# A nanobody against a CdiI immunity protein

The target is a CdiI immunity protein domain-containing protein from Alphaproteobacteria.

Target sequence: MRASPEFLKFGRWFMQDISGGAPTLDEMYDFVLNLFRGEERVRLRQFIDRALREASDETLKGLWKETDADIYFPTAQDLRAFLTGARDRL

Starting nanobody, numbered sequentially along the chain: QVQLVEYGGGSVQAGGYLRLSCVASGSISSFAQMGWYRQAPGKERELVASILSDGDPSYADSVKGRFTISRDNAKNTVYLQMNSLKPEDTAVYYCAAIQRLRYMEFYWGQGTQVTVSS

The two are predicted to dock like this:
């Protein structure tokens, strides 16, 4: 399983360094997910849902690494919770 | 460093209208998204409306059909037209903006109070 273009775009927004204000996770979801409109939003949701359903823990960590996101999840369970939060808002 | 300042808050009766403005100290054309959050007493801050750099708006279900977000890049300003106001719209309204080139840049205004009395 390879990261979709939408998943790459999504993941690149999530960095450890944040300038300006300090948003909560819910606020980050709100603004980042609202960048995805129409079919792009549908494709992102479908990819995340498929990854959560079908990817092994190792594969899922690999998908996240493909995004070059600066945020690391200590466990695959933490990554699954994060991606579930995003999917549920799409 | 960009600063966001909200204007246009105040008190109105239910059924009334207000127009909020969010003026940025720099160009807003580079922001991927700008928007409005609100926080009522004892509640979490919630996204109300947002607008992408190309003018594509998005709204919370609770305000669809009543609120309209727009932007004027020449004035570095984002507006929230609030019509058919209800007491449950009472909150502090915050302008927010997000920009991503290499790192996420997230900006908040100081907030403006909106009070809707029955």
């Amino acid at each position: 399983m390879r990261a979709s273009p939408e998943f790459l775009k999504f993941g690149r927004w999530f960095m450890q360094d944040i300038s300006g204000g300090a948003p909560t996770l819910d606020e980050m979801y709100d603004f980042v997910l609202n960048l995805f409109r129409g079919e792009e939003r549908v494709r992102l949701r479908q990819f995340i849902d498929r990854a959560l359903r079908e990817a092994s823990d190792e594969t899922l960590k690999g998908l996240w690494k493909e995004t070059d996101a600066d945020i690391y999840f200590p466990t695959a369970q933490d990554l699954r919770a994060f991606l579930t939060g995003a999917r549920d808002r799409l | 460093q960009v600063q966001l300042v909200e204007y246009g808050g105040g008190s109105v009766q239910a059924g009334g209208y207000l127009r909020l403005s969010c003026v940025a100290s720099g160009s807003i054309s580079s922001f991927a998204q700008m928007g409005w959050y609100r926080q009522a007493p004892g509640k979490e801050r919630e996204l109300v409306a947002s607008i992408l750099s190309d003018g594509d708006p998005s709204y919370a279900d609770s305000v669809k059909g009543r609120f309209t977000i727009s932007r004027d890049n020449a004035k570095n300003t984002v507006y929230l037209q609030m019509n058919s106001l209800k007491p449950e719209d009472t909150a502090v309204y915050y302008c927010a903006a997000i920009q991503r080139l290499r790192y996420m840049e997230f900006y908040w205004g100081q907030g403006t109070q909106v009070t809707v009395s029955s």

All structures and binding outcomes here are computed predictions, not measurements.

## The CDR2 edge and the CDR3 core

Round 1. With P57E/A97F in place, the binder is predicted to underperform the starting design, which remains the template, the best design so far. Binder Pro57 makes a backbone hydrogen bond to target Arg37, and binder Ala97 grazes target Phe31. The variant has no reliable modelled pose, so neither swap can be singled out.

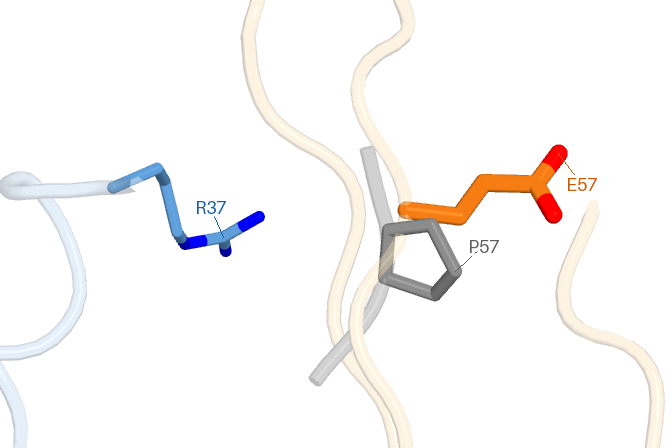
P57E beside target Arg37, with the old side chain gray, the new one orange and the target blue. These views use one predicted model apiece and draw its polar contacts as dashes; some don't hold up in repeat predictions, and the text doesn't count them.

Round 2. F106W versus the template: predicted binding is stronger. In CDR3, Phe106 rests against target Pro23 and Phe31. Trp106 keeps both and also reaches target Glu27 and Met28, although backbone hydrogen bonds to target Ser19 and Gly21 drop out of this model. Binder Ser50 gains contact with target Phe31 and a hydrogen bond to Asn34. The larger indole ring probably covers the helix surface more fully, and F106W is carried forward.

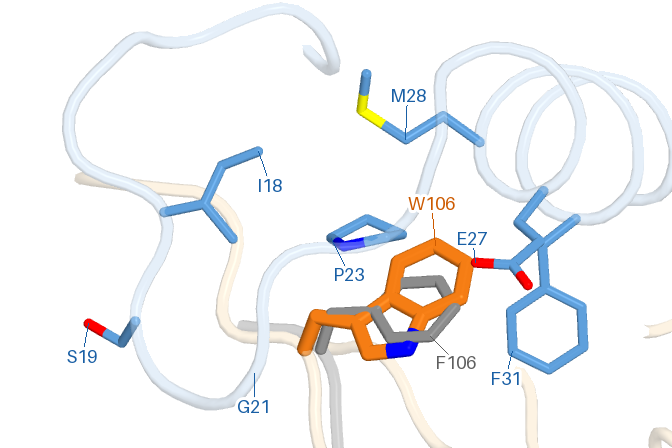
F106W among target residues including Pro23, Glu27, Met28 and Phe31.

Round 3. With Q33E/D56Y/R102G, the binder is expected to rank far below the template. In CDR1, Gln33 hydrogen-bonds to the backbone of target Phe31 and touches Leu35. In CDR2, Asp56 holds target Arg37 through a salt bridge and a backbone hydrogen bond, while CDR3 Arg102 only brushes target Met15. The variant cannot be placed with confidence, leaving its new contacts unknown.

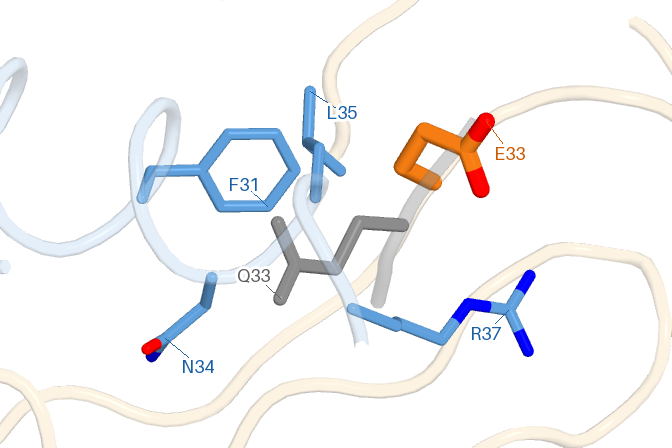
Q33E beside target Phe31, Asn34, Leu35 and Arg37.

Round 4. Against the target, G35T/S58L/R100Y makes for a much worse predicted binder. Binder Arg100 lies against target Arg12 and Trp13 and hydrogen-bonds to the Arg12 backbone. Binder Gly35 and Ser58 hardly reach the target. Losing the arginine or crowding the two small positions could each be costly, but no dependable pose emerges to distinguish them.

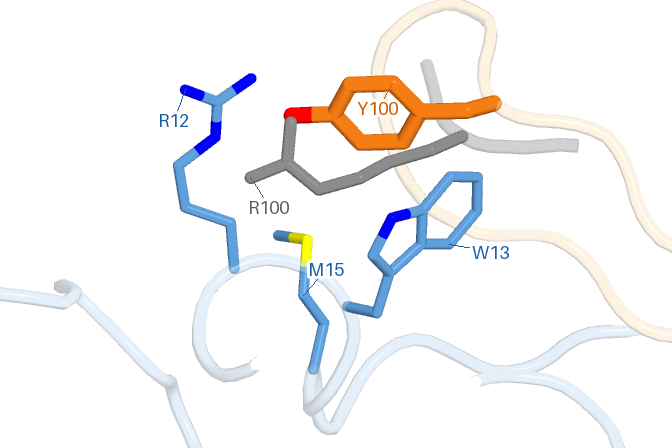
R100Y beside target Arg12, Trp13 and Met15.

Round 5. If S50P/A97G/I98F is made, binding is expected to be far poorer. Binder Phe98 keeps the isoleucine's contacts with target Trp13 and Phe31 and adds Val32. However, binder Pro50 loses the serine's hydrogen bond to target Asn34, and Gly97 has no stable partner. Despite some new packing elsewhere, framework Tyr37 lets go of target Glu27, and binder Gln33 of target Leu35. The swaps may together shift how the binder sits on the helix.

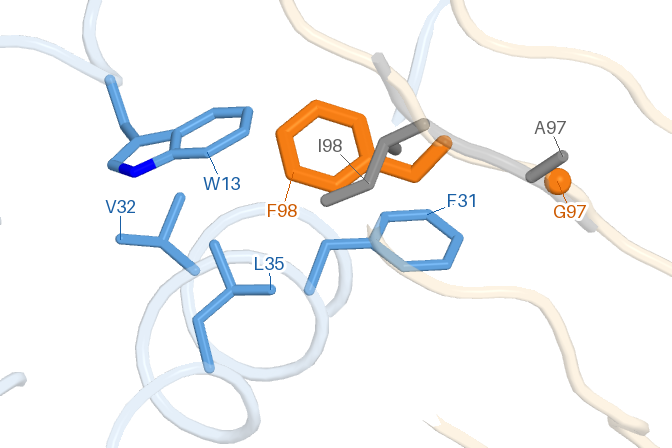
I98F and A97G beside target Trp13, Phe31, Val32 and Leu35.

## Around target Leu35 and Arg37

Round 6. With L52I/P57L/E105N in place, the binder is predicted to underperform the template by a wide margin. Binder Leu52 nestles against target Leu35 and Arg37, near the backbone bond from binder Pro57, while CDR3 Glu105 has no consistent contact. Isoleucine branches closer to the backbone and leucine lacks proline's rigidity, so CDR2 may be reshaped, though there is no trustworthy pose to show it.

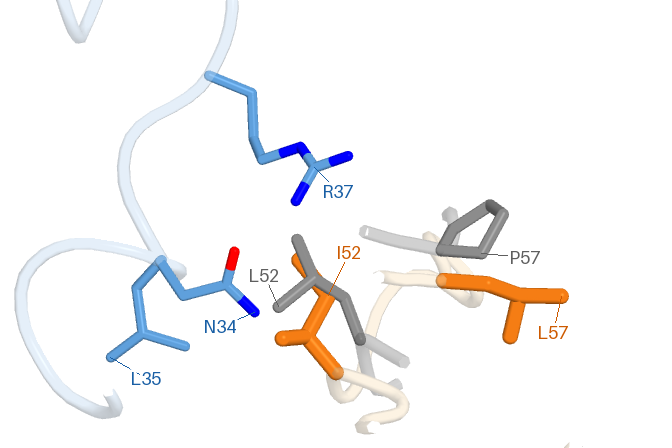
L52I and P57L beside target Asn34, Leu35 and Arg37.

Round 7. L52F/P57I/Y103V versus the template: predicted binding is far weaker. The same CDR2 positions change, and the binder also gives up the Tyr103 ring that lies on target Met15 and Asp17. The modelled complex is too uncertain to explain the loss, and the template still carries only F106W.

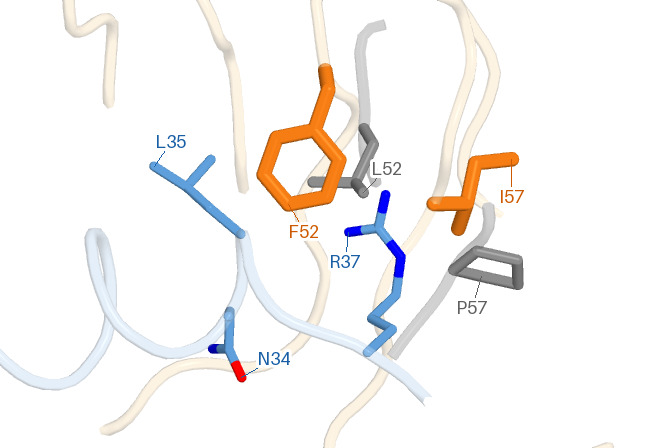
L52F and P57I beside target Asn34, Leu35 and Arg37.

## The helix face and the neighbouring loop

Round 8. With Q33E/D56Y/I98M, the binder is expected to rank above the template. Binder Met98 retains target Trp13 and Phe31 and extends to Val32 and Leu35, suggesting that a flexible, unbranched chain suits this hydrophobic patch. Binder Glu33 trades the hydrogen bond to the target's Phe31 backbone for one to Asn34. Binder Tyr56 leans on target Arg37, whose salt bridge passes to binder Asp54 as the backbone bonds from positions 56 and 57 disappear. Framework Tyr37 gains a hydrogen bond to target Asp30.

All three swaps enter the template. Two also appear in round 3, so either R102G does the damage there, I98M compensates here, or both.

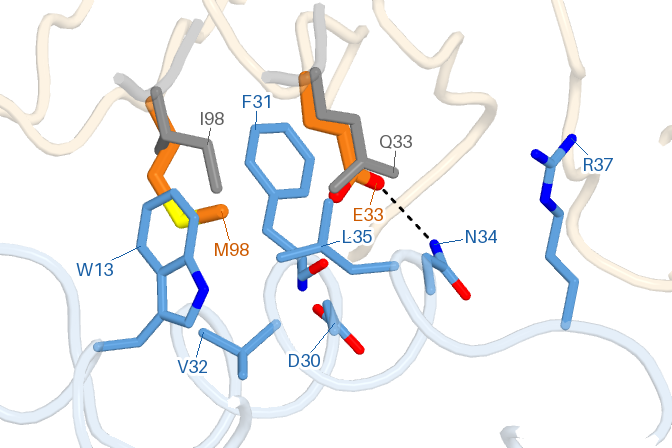
Q33E and I98M among target residues including Trp13, Phe31, Val32, Asn34 and Leu35.

Round 9. Against the target, Q99R/Y103N makes for a much better predicted binder. Binder position 99 only skims target Trp13, before and after. Binder Tyr103 by now has just glancing contact with target Met15, Asp17 and Ser19, and Asn103 stays lightly in touch with the first two. These contacts do not explain the gain, which might involve CDR3 shape or charge. Both swaps are kept.

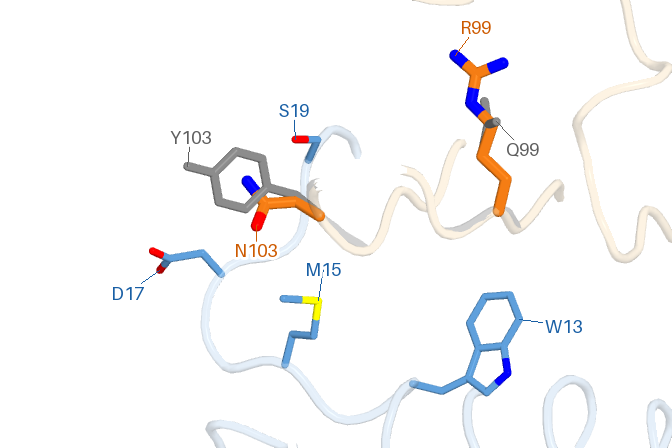
Y103N and Q99R beside target Trp13, Met15, Asp17 and Ser19.

Round 10. If Y56E/M104F/E105Q is made, binding is expected to be far poorer. Binder Met104 fits among target Met15, Ile18 and Met28 and pairs backbone to backbone with Ser19, which binder Glu105 also touches. A rigid ring may fit badly there, but the variant lacks a credible pose and also removes binder Tyr56 from target Arg37.

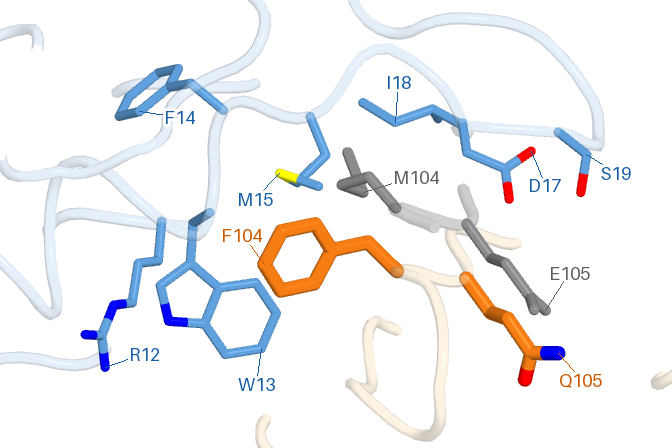
M104F and E105Q among target residues including Met15, Ile18 and Ser19.

Round 11. With A96S/M98Y in place, the binder is predicted to fall far short of the template. Binder Ala96 and Met98 both press on target Phe31. Adding hydroxyl groups and a bulky ring probably disrupts this nonpolar cluster, although no settled pose is available to confirm it.

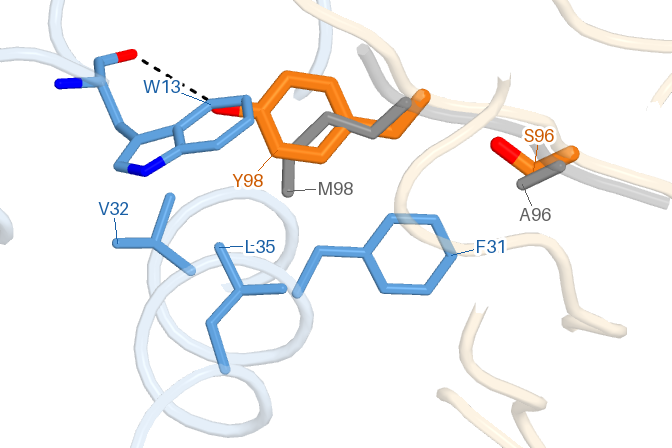
M98Y and A96S beside target Trp13, Phe31, Val32 and Leu35.

## CDR2 at the end of the helix

Round 12. Y56E versus the template: predicted binding is far weaker. Binder Glu56 still touches target Arg37 and even adds a salt bridge to it. With binder Asp54 already supplying a countercharge, a second carboxylate may be worth less than a tyrosine ring against the arginine. This swap alone could account for the result of round 10.

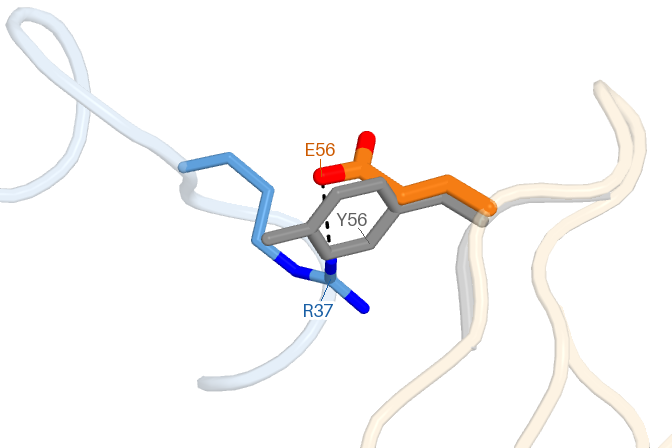
Y56E beside target Arg37.

Round 13. With S58H, the binder is expected to rank alongside the template. Binder His58 settles against target Asn34, which the serine scarcely reaches, while framework Leu47 loses contact with target Phe31. The two changes may cancel, and the template keeps Ser58.

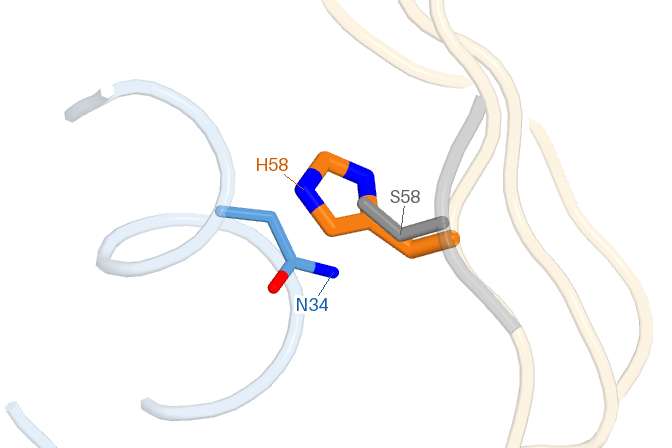
S58H beside target Asn34.

## The aromatic contacts and their rim

Round 14. Against the target, E33F/Y56F/R100K makes for a much worse predicted binder. Phenylalanine cannot reproduce the hydrogen bond from binder Glu33 to target Asn34, and position 56 loses its hydroxyl. Lysine also lacks the flat guanidinium group of binder Arg100, a residue that lies along target Arg12 and Trp13. Any of these could matter, as the variant's placement is unresolved.

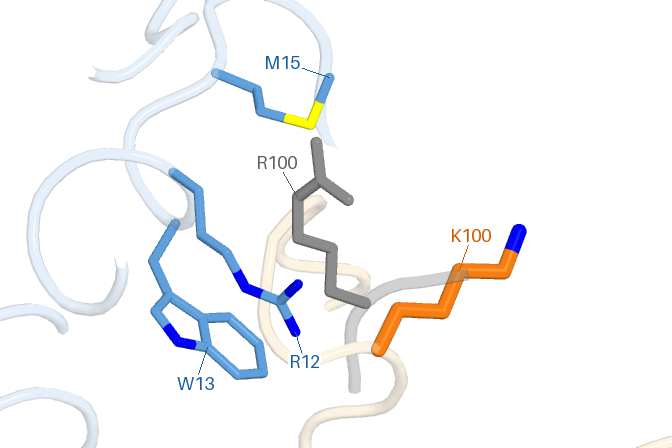
R100K, laid onto the earlier design's pose, beside target Arg12, Trp13 and Met15.

Round 15. If Y56S/W106F is made, binding is expected to be far poorer. Binder Ser56 hardly meets target Arg37, and the salt bridge from binder Asp54 is lost. Binder Phe106 keeps the backbone bonds to target Ser19 and Gly21, which Trp106 also makes in this template, but no longer reaches target Glu27 or Met28. Both smaller side chains cover less of the target, consistent with the preferences seen in rounds 2 and 12.

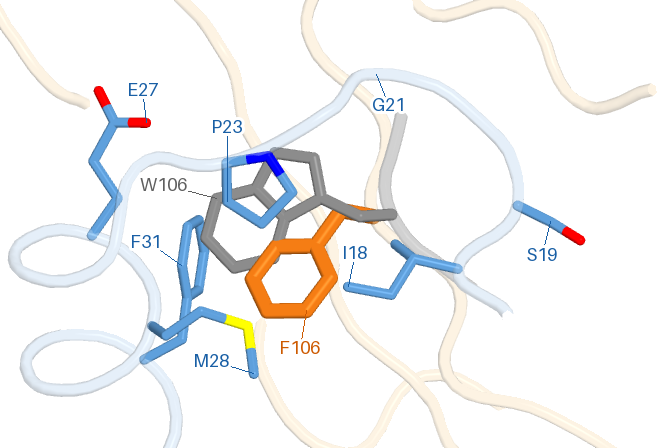
W106F among target residues including Pro23, Glu27, Met28 and Phe31.

Round 16. With A32L in place, the binder is predicted to underperform the template severely. In CDR1, Leu32 touches target Trp13 as alanine does, but binder Leu47, Leu52 and Met98 lose target Phe31, Leu35 and Val32, respectively. The larger side chain seems to act as a wedge, loosening packing elsewhere.

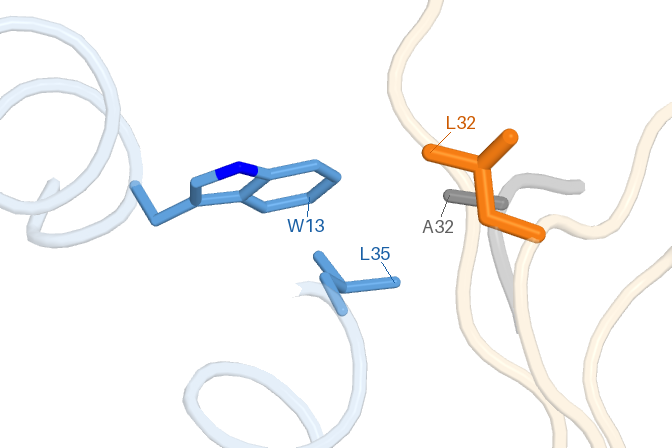
A32L beside target Trp13 and Leu35.

Round 17. L52Y/Y56T/A97S versus the template: predicted binding is far weaker. Binder Leu52 and Tyr56 both lie against target Arg37, and binder Ala97 sits at the fringe of target Phe31. Enlarging one CDR2 side chain while shrinking the other may spoil the fit around the arginine, but the variant yields no convincing pose.

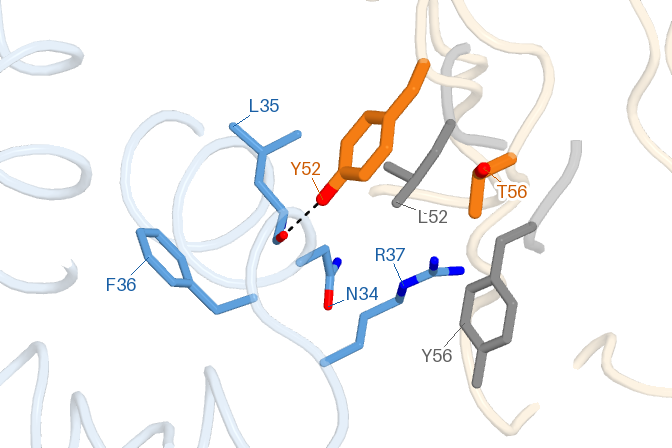
L52Y and Y56T beside target Asn34, Leu35, Phe36 and Arg37.

## The whole interface

The best design is the template from round 9, which carries Q33E/D56Y/I98M/Q99R/Y103N/F106W and is predicted to bind far better than the starting nanobody.

Final sequence: QVQLVEYGGGSVQAGGYLRLSCVASGSISSFAEMGWYRQAPGKERELVASILSDGYPSYADSVKGRFTISRDNAKNTVYLQMNSLKPEDTAVYYCAAMRRLRNMEWYWGQGTQVTVSS

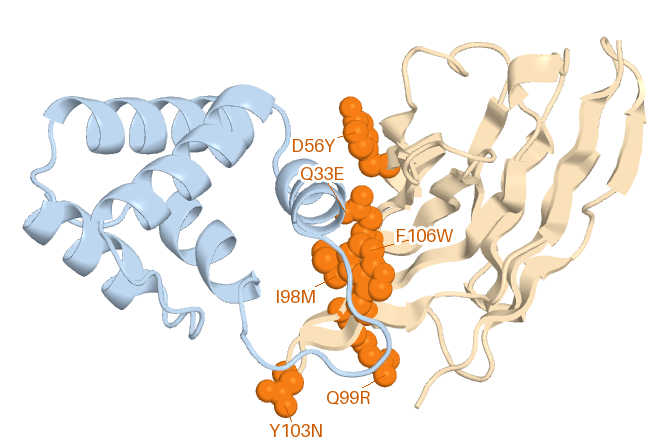
The final complex, with the target pale blue, the binder pale orange and the side chains that differ from the start as orange spheres.

The predictions favor a binder that closely covers the hydrophobic surface around target Trp13, Met28, Phe31 and Leu35. The best model does so with a broad tryptophan at binder position 106, flexible methionines at 98 and 104, and small alanines at 32 and 96. At target Arg37, it pairs packing from binder Leu52 and Tyr56 with the charge of Asp54. Single swaps support binder Trp106, Tyr56 and Ala32, while the other preferences rest on combined swaps or modelled contacts.

Around this core, the favored design keeps hydrogen bonds from binder Glu33 and Ser50 to target Asn34, from framework Tyr37 to target Glu27 and Asp30, and from CDR3 to the target backbone at Arg12, Ser19 and Gly21. Binder Arg99 and Asn103 are favored as a pair despite little direct contact. The predictions argue against leucine's bulk at binder position 32 and against trading Tyr56 for an extra salt bridge. Less certainly, they disfavor aromatic rings at 98 and replacements for Leu52, Pro57 or Arg100.